An exposed β-sheet offers a binder no obvious pocket to fill, so recognition has to be assembled from the side chains that project from it. On the EfeO-type cupredoxin-like domain-containing protein from Tumebacillus, a nanobody faced a mixture of aromatic, aliphatic and charged groups, spread over strands and adjoining loops.

Target sequence: MNYRRCRNWLLGATVVLFAAALTAPDYVRAETQTYTHTAHIAEKKAEPKQEFWIVTNEIKSAAKDGVPEMEVYRWDPGFLVVQRGKPVALHFYGVKGKSHPFEIQGLGIKGDVQKGKVTTVTFTPDQAGTFPVVCLTHPTINQNGPMIGYLRVED

Starting nanobody: QVQLVETGGGLVQAGGSLRLSCAASGNTFSKHPNGWYRQAPGKQRELVAAIFPGERTAYADSVQGRFTISRDNAKNAVYLQMNSLTPEDTAVYFCNALVRPKYNPSLIEDYWGQGTQVTVSS

Modelled complex:
């Protein structure tokens, strides 16, 4: 009933706990997490050939003539074209706004762009069409939107 | 591997101008996003300006219209022209490059210079 692990368990337990904690937080799941500065080991696919940099930007208009100041966030560029069946990497760079949780509707792709950070989503689209890229926190003019872009997937 | 060296910081009177330079070795700026960040005492590091492949630029609200980021691909250098400086611009300024490492080209890693101090006196 006795085993030798008890003699060294203080050192081993500490190492296991730290290693598990470091491994778990750093192992980010594919399309939904920011992994700037981080290797995503389980998602080691072939190098993407269709790459795009998308910044968070805004359009402002000053208050005048009884119209309040308006601030509307946008994706820049707001329209992208990719080929079906080829790997795509979209690199979102947060410049304007604190955060932008987003979806690419119809492709099941989600992410969140934080100010001053990069969020990368990678995928290989298998259906042609035009898919909205929507910020979930800026859907209407009264919420500094609509913040919508478009991904066109062509044959 | 990328090494970044900032120059051009210093002490300047409010309303004055400075030009920061960032030279890179071991990589080509024209193929990667580059940025300037700053950190004032007791504050978090913040993005100031970025330049992207294809020469698109982006600026923080606090510097829009006063600062200009530019790139010289022949010299592998990135610049930040800072005009109409105020004491609130006092910070350590860091050059940043976002680079795809050879060991895993699906990743983006950032590289930082050591920073250059900018002090704006009133």
């Amino acid at each position: 009933m006795n085993y030798r692990r008890c003699r060294n368990w203080l050192l081993g337990a500490t190492v296991v706990l730290f290693a598990a904690a470091l491994t778990a937080p750093d192992y980010v799941r594919a399309e939904t997490q920011t992994y700037t500065h981080t290797a995503h080991i389980a998602e080691k696919k072939a190098e993407p050939k269709q790459e795009f940099w998308i910044v968070t930007n805004e359009i402002k208009s000053a208050a005048k003539d009884g119209v309040p100041e308006m601030e509307v966030y946008r994706w820049d560029p707001g329209f992208l074209v990719v080929q079906r069946g080829k790997p795509v990497a979209l690199h979102f760079y947060g410049v304007k706004g604190k955060s932008h949780p987003f979806e690419i509707q119809g492709l099941g792709i989600k992410g969140d762009v934080q100010k001053g950070k990069v969020t990368t989503v990678t995928f290989t689209p298998d259906q042609a069409g035009t898919f909205p890229v929507v910020c979930l926190t800026h859907p209407t003019i009264n919420q500094n939107g609509p913040m919508i872009g478009y991904l066109r997937v062509e044959d | 591997q990328v090494q970044l060296v900032e120059t051009g910081g210093g002490l300047v009177q409010a309303g004055g101008s400075l030009r920061l330079s960032c030279a890179a070795s071991g990589n080509t700026f024209s193929k990667h996003p580059n940025g300037w960040y700053r950190q004032a005492p007791g504050k978090q590091r913040e993005l100031v300006a970025a330049i992207f492949p294809g020469e698109r630029t982006a600026y923080a609200d606090s510097v829009q219209g006063r600062f200009t980021i530019s790139r010289d691909n022949a010299k592998n250098a990135v610049y930040l022209q800072m005009n109409s400086l105020t004491p609130e611009d006092t910070a350590v300024y860091f050059c940043n490059a976002l680079v795809r490492p050879k060991y895993n080209p699906s990743l983006i890693e950032d590289y930082w210079g050591q920073g250059t101090q900018v002090t704006v006196s009133s």

All structures and binding outcomes were computed rather than measured. Numbering runs sequentially along each chain, without an antibody scheme. Each variant was built on the baseline, the best design up to that point, and was carried forward only if it improved on it.

## Variant 1: L98E

Binder L98, in CDR3, rested against target W53 and Y93. With glutamate there, predicted recognition was poorer than in the baseline, and no reliable binding pose emerged. A carboxylate probably gave up too much hydration beside these aromatic rings.

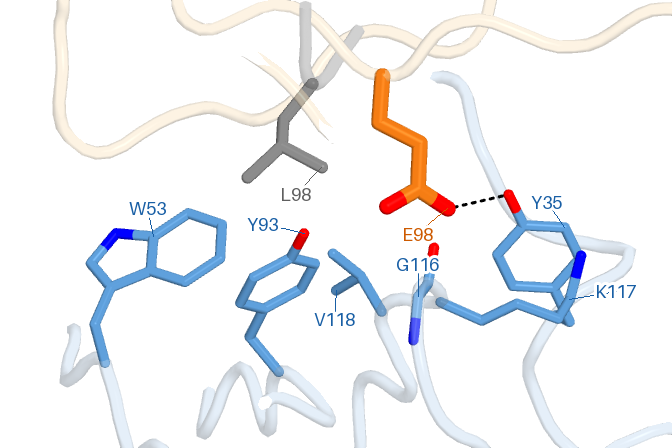
L98E near target W53, Y93 and V118, with the old side chain gray, the new one orange and target residues blue. Each close-up shows one of several predicted models, with close polar atoms joined by dashes; a bond that most other predictions lack is treated as absent in the text.

## Variant 2: D110Q

D110, late in CDR3, had no persistent target contact. According to the model, glutamine probably left affinity about the same. The pose moved, but Q110 also found no partner, suggesting that the charge was dispensable.

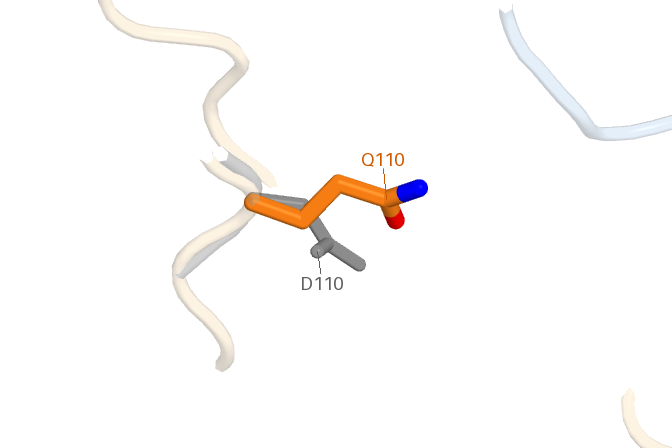
D110Q, with the old binder laid onto the new pose and no target residue close enough to draw.

## Variant 3: H32K

H32 in CDR1 likewise lacked a steady partner. Lysine improved predicted affinity, and H32K entered the baseline. K32 made no lasting contact either, while the binder shifted and its L98 left target Y93. These contacts did not explain the gain.

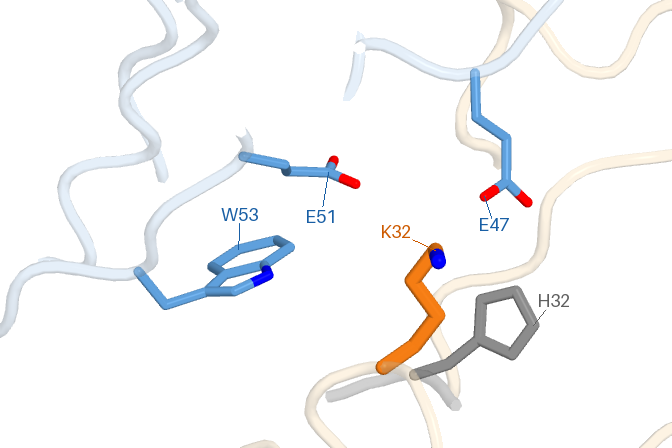
H32K near target E47, E51 and W53, with the old binder laid onto the new pose.

## Variant 4: R56Y+N104D+L107A

R56 in CDR2 hydrogen-bonded to the backbone of target W53 and D76 and formed a salt bridge with D76. In CDR3, N104 had no stable contact and L107 grazed target H37. Together, the replacements were predicted to reduce binding. In a shifted pose, Y56 met target V55 and hydrogen-bonded to D76, while D104 and A107 were unengaged. Losing arginine's charge and backbone bonds was a plausible cause, though not an isolated one.

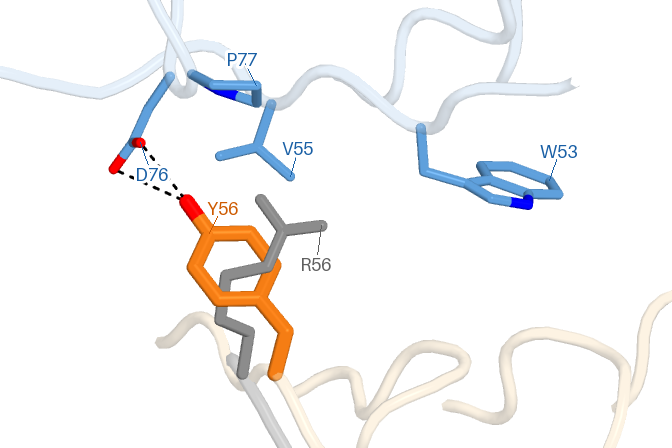
R56Y among target W53, V55, D76 and P77.

## Variant 5: P33Y+F52V+P53M

Binder P33 in CDR1 lay against target W53 and Y93. In CDR2, F52 touched both rings and target V55, while binder P53 met target W53. Modelled recognition of the target was far poorer in this variant, with no dependable pose. Reshaping three neighbours of one indole probably spoiled the fit around it.

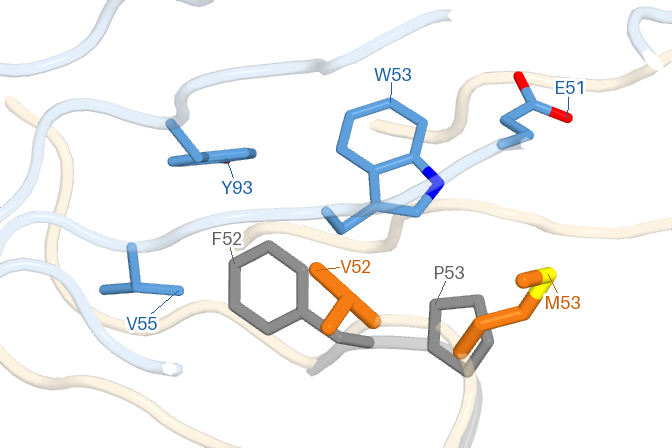
F52V and P53M near target E51, W53, V55 and Y93, with the variant laid onto the earlier pose.

## Variant 6: Y103A

Y103 in CDR3 held no regular target contact. The model indicated that alanine probably did not alter affinity. A103 remained unengaged, and a shift brought binder L107 against target I41. The ring apparently contributed little.

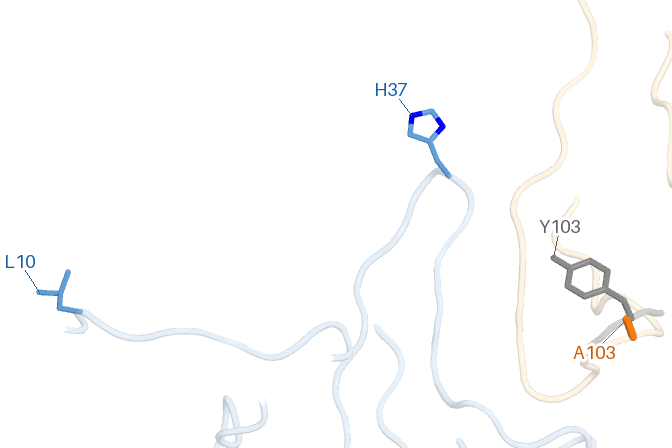
Y103A with target L10 and H37.

## Variant 7: E109D

E109 in CDR3 had no consistent partner on the target. Shortening it to aspartate brought a decline in predicted affinity. D109 stayed unpaired, but the pose changed: binder R56, L98 and V99 gained packing, whereas Y37 and A50 lost target Y93 and L47 lost target V95. Those indirect losses may have outweighed the gains.

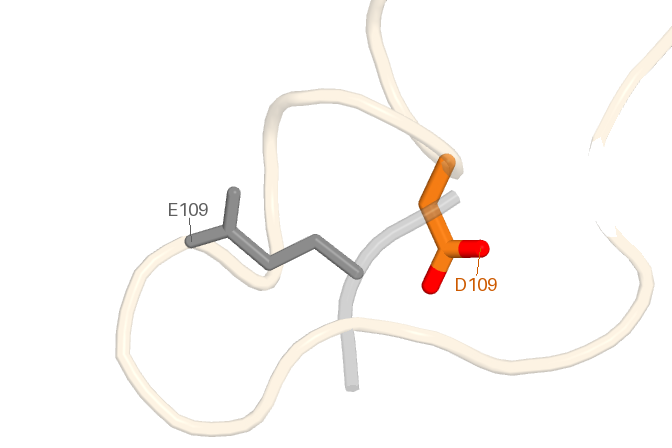
E109D, with the old binder laid onto the new pose and no target residue near enough to draw.

## Variant 8: P53V

Binder P53 in CDR2 leaned on target W53. Valine alone was predicted to reduce binding sharply and gave no credible pose. Since valine is also nonpolar, proline's ring shape or its restraint on the backbone probably mattered.

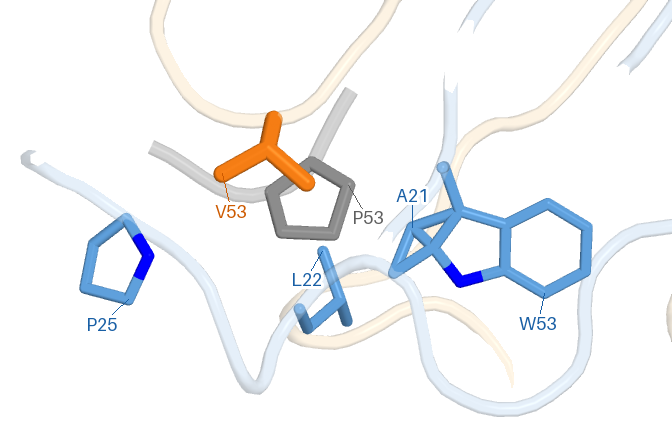
P53V with target A21, L22, P25 and W53.

## Variant 9: P33W

P33 in CDR1 contacted target W53 and Y93. With tryptophan, computed recognition fell far below the baseline, and the binder could not be placed reliably. An indole was probably too bulky for the space beside the target's rings.

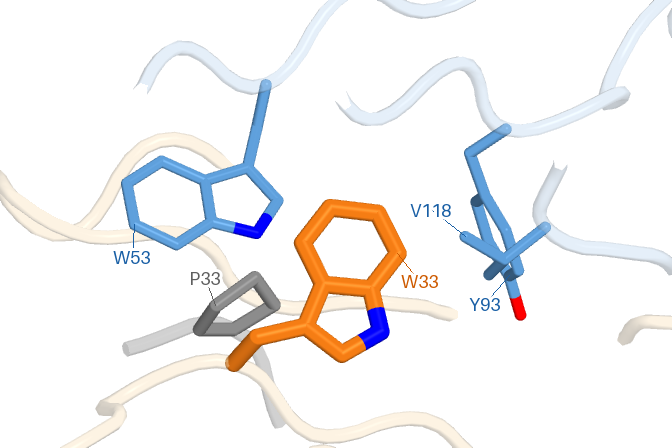
P33W beside target W53, Y93 and V118.

## Variant 10: F52Y+P105R+D110F

F52 in CDR2 covered target W53, V55 and Y93. In CDR3, P105 brushed target K45 and E47, and D110 now grazed target Y3. By the model's estimate, the combination probably lowered affinity greatly, and no trustworthy pose remained. Burying a new hydroxyl at position 52 might have been costly, but the three effects could not be separated.

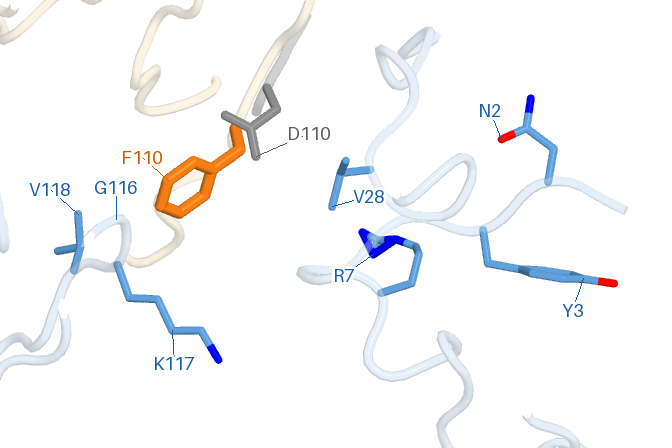
D110F with target residues including Y3, R7, V28 and V118.

## Variant 11: D110G

Binder D110 made only glancing contact with target Y3. Glycine caused a decline in expected affinity. In the altered pose, G110 just reached target V28. Because glutamine had been tolerated, added backbone flexibility was a likelier cause than lost charge.

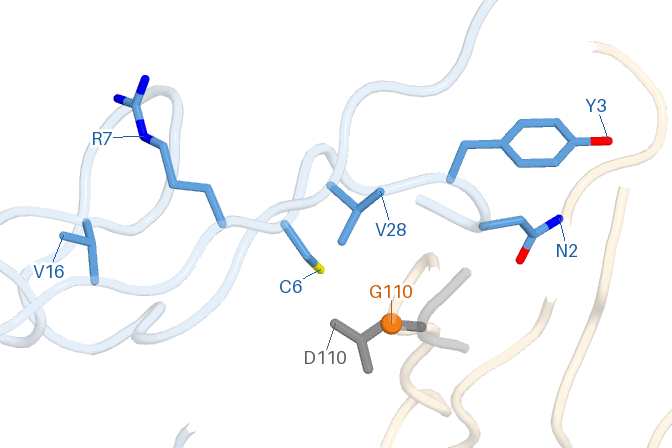
D110G with target residues including Y3, R7 and V28.

## Variant 12: I108L

I108 in CDR3 sat against target W53 and H91. Leucine was predicted to enhance binding and was kept. L108 retained both partners, while the pose adjusted and framework Y37 gained packing against target G116. Moving the side-chain branch outward by one carbon may have let the surfaces settle more closely.

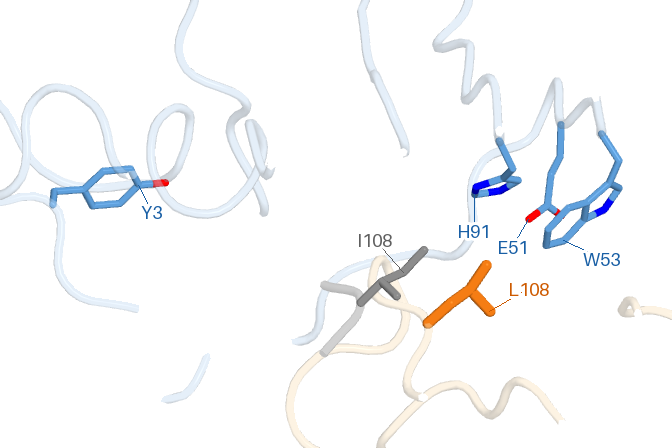
I108L with target Y3, E51, W53 and H91.

## Variant 13: L98G

Binder L98 still bore on target W53. With glycine, predicted recognition was far poorer than in the baseline, and no convincing pose formed. Removing the side chain probably left a gap beside the indole and loosened CDR3.

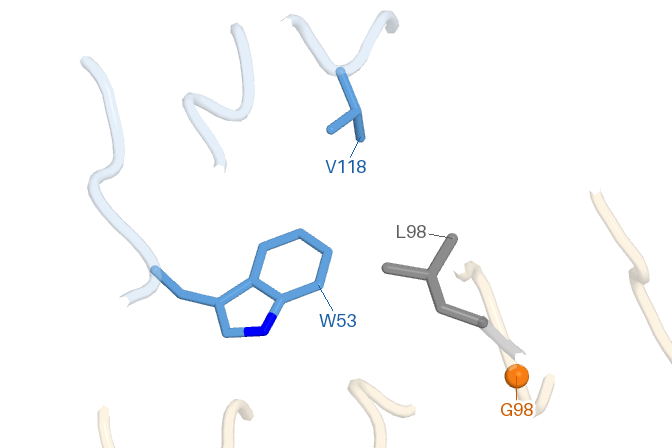
L98G beside target W53 and V118.

## Variant 14: N96V

Binder N96, at the base of CDR3, only skimmed target Y93. In the model, valine probably lowered affinity severely, leaving the pose uncertain. So slight a contact did not explain the loss, although asparagine may have supported the loop's shape.

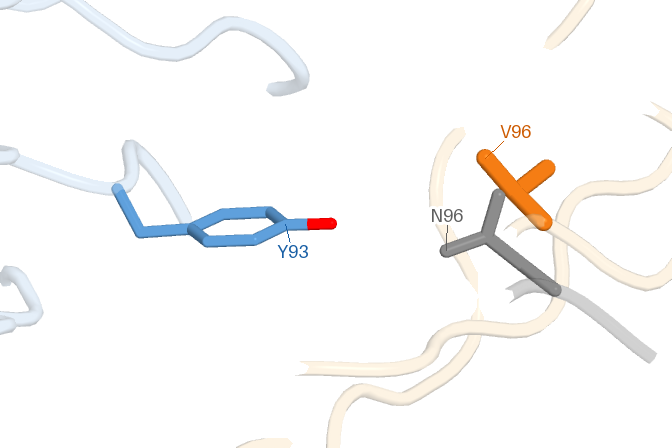
N96V beside target Y93.

## Variant 15: L98F

Binder L98 had target W53 as its packing partner. Phenylalanine gave a large improvement in predicted affinity and joined the baseline. F98 kept W53 and reached target V118, although binder F52 lost W53 as the pose moved. A larger nonpolar side chain apparently filled this space better, consistent with the losses for glutamate and glycine.

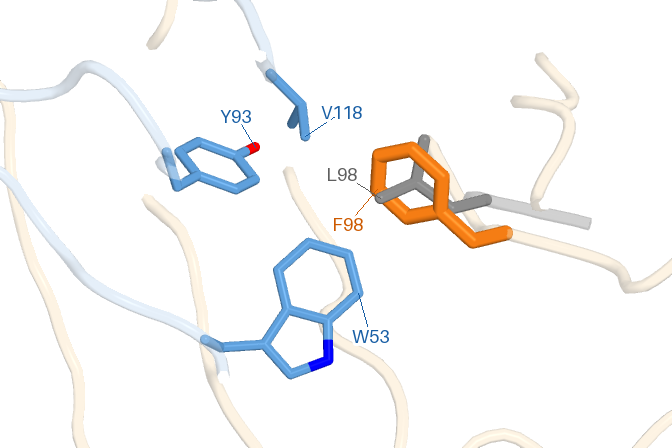
L98F among target W53, Y93 and V118.

## Variant 16: A58V+R100K+E109D

A58 in CDR2 touched target V95. In CDR3, R100 lay along target E47 and P48 and formed salt bridges with E47 and E51, while E109 was unengaged. The combination was predicted to reduce binding greatly. V58 added target V55, but K100 merely grazed target H91, D109 stayed unpaired, and binder Y37 lost target G116 in the shifted pose. Lysine may have been unable to reproduce arginine's broad ion pairing, though E109D had also been unfavorable alone.

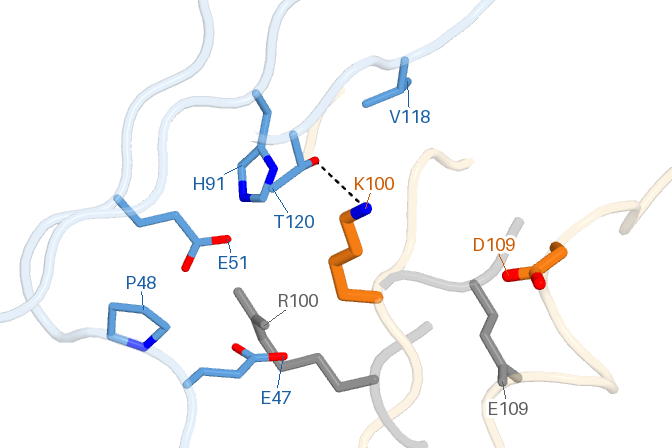
R100K and E109D with target residues including E47, P48, E51 and H91.

## Variant 17: P33A+S106G+D110E

P33 in CDR1 met target W53 and Y93. In CDR3, S106 rested on target K45 and D110 had no steady contact. Predicted recognition improved over the baseline, and all three replacements were kept. A33 retained W53, G106 formed a backbone-to-backbone hydrogen bond with K45, and E110 remained unpaired. In the new pose, binder K32 formed salt bridges with target E47 and E51. Smaller residues may have allowed these polar groups to approach, but no replacement could be credited individually.

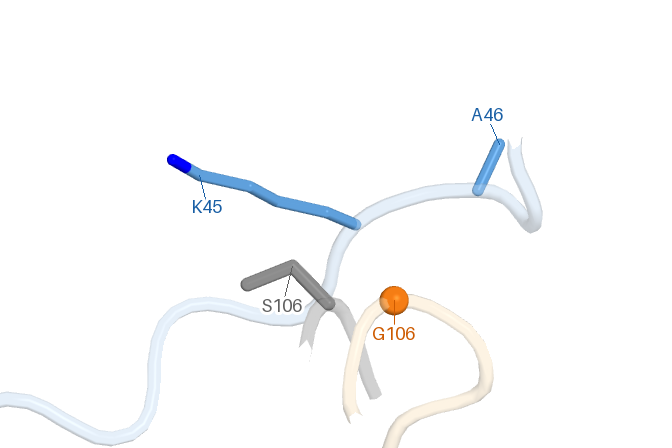
S106G beside target K45 and A46, with the old binder laid onto the new pose.

## Variant 18: E109D

Binder E109 still lacked a lasting contact in the revised baseline. The model indicated that aspartate probably lowered affinity. D109 gained packing and a salt bridge with target R4, and binder F98 reached target Y93, but the shift separated binder K32 from target E47 and E51. The new ion pair seemed not to repay those it displaced.

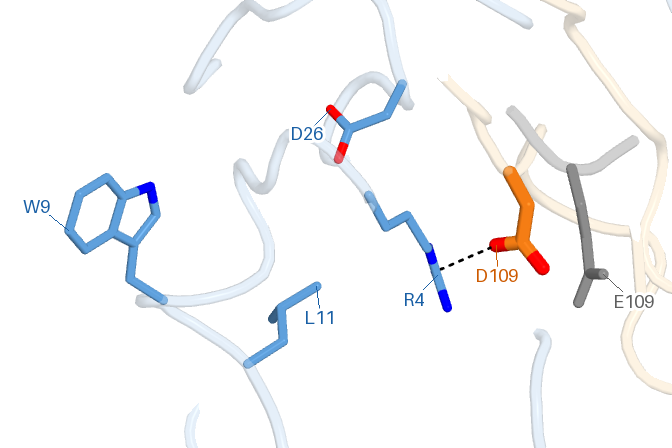
E109D with target R4, W9, L11 and D26.

## The resulting design

The best design was variant 17, carrying H32K+P33A+L98F+S106G+I108L+D110E. It was predicted to bind far better than the starting nanobody, with a confidently modelled interface.

Final sequence: QVQLVETGGGLVQAGGSLRLSCAASGNTFSKKANGWYRQAPGKQRELVAAIFPGERTAYADSVQGRFTISRDNAKNAVYLQMNSLTPEDTAVYFCNAFVRPKYNPGLLEEYWGQGTQVTVSS

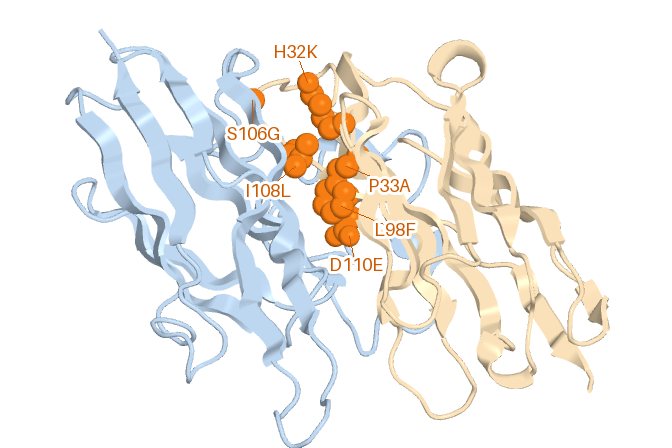
The final complex, with the target pale blue, the binder pale orange and side chains that differ from the start as orange spheres.

The predictions favored a closely fitted nonpolar surround for target W53: phenylalanine at binder position 98, leucine at 108, proline at 53, a compact residue at 33 and the original F52. Binder Y37, L47, A50 and A58 covered the adjoining patch around target Y93 and V95.

Around this core, the favored design paired binder K32 and R100 with target glutamates, and binder D61 with target K60 and K96. Binder R56, Y59, N104 and G106 hydrogen-bonded to the target backbone.

The predictions disfavored an acidic or absent side chain at binder position 98, bulk at 33, valine at 53 or 96, glycine at 110 and aspartate at 109. Several of these positions hardly met the target, so a scarcity of contacts did not make a residue safe to replace.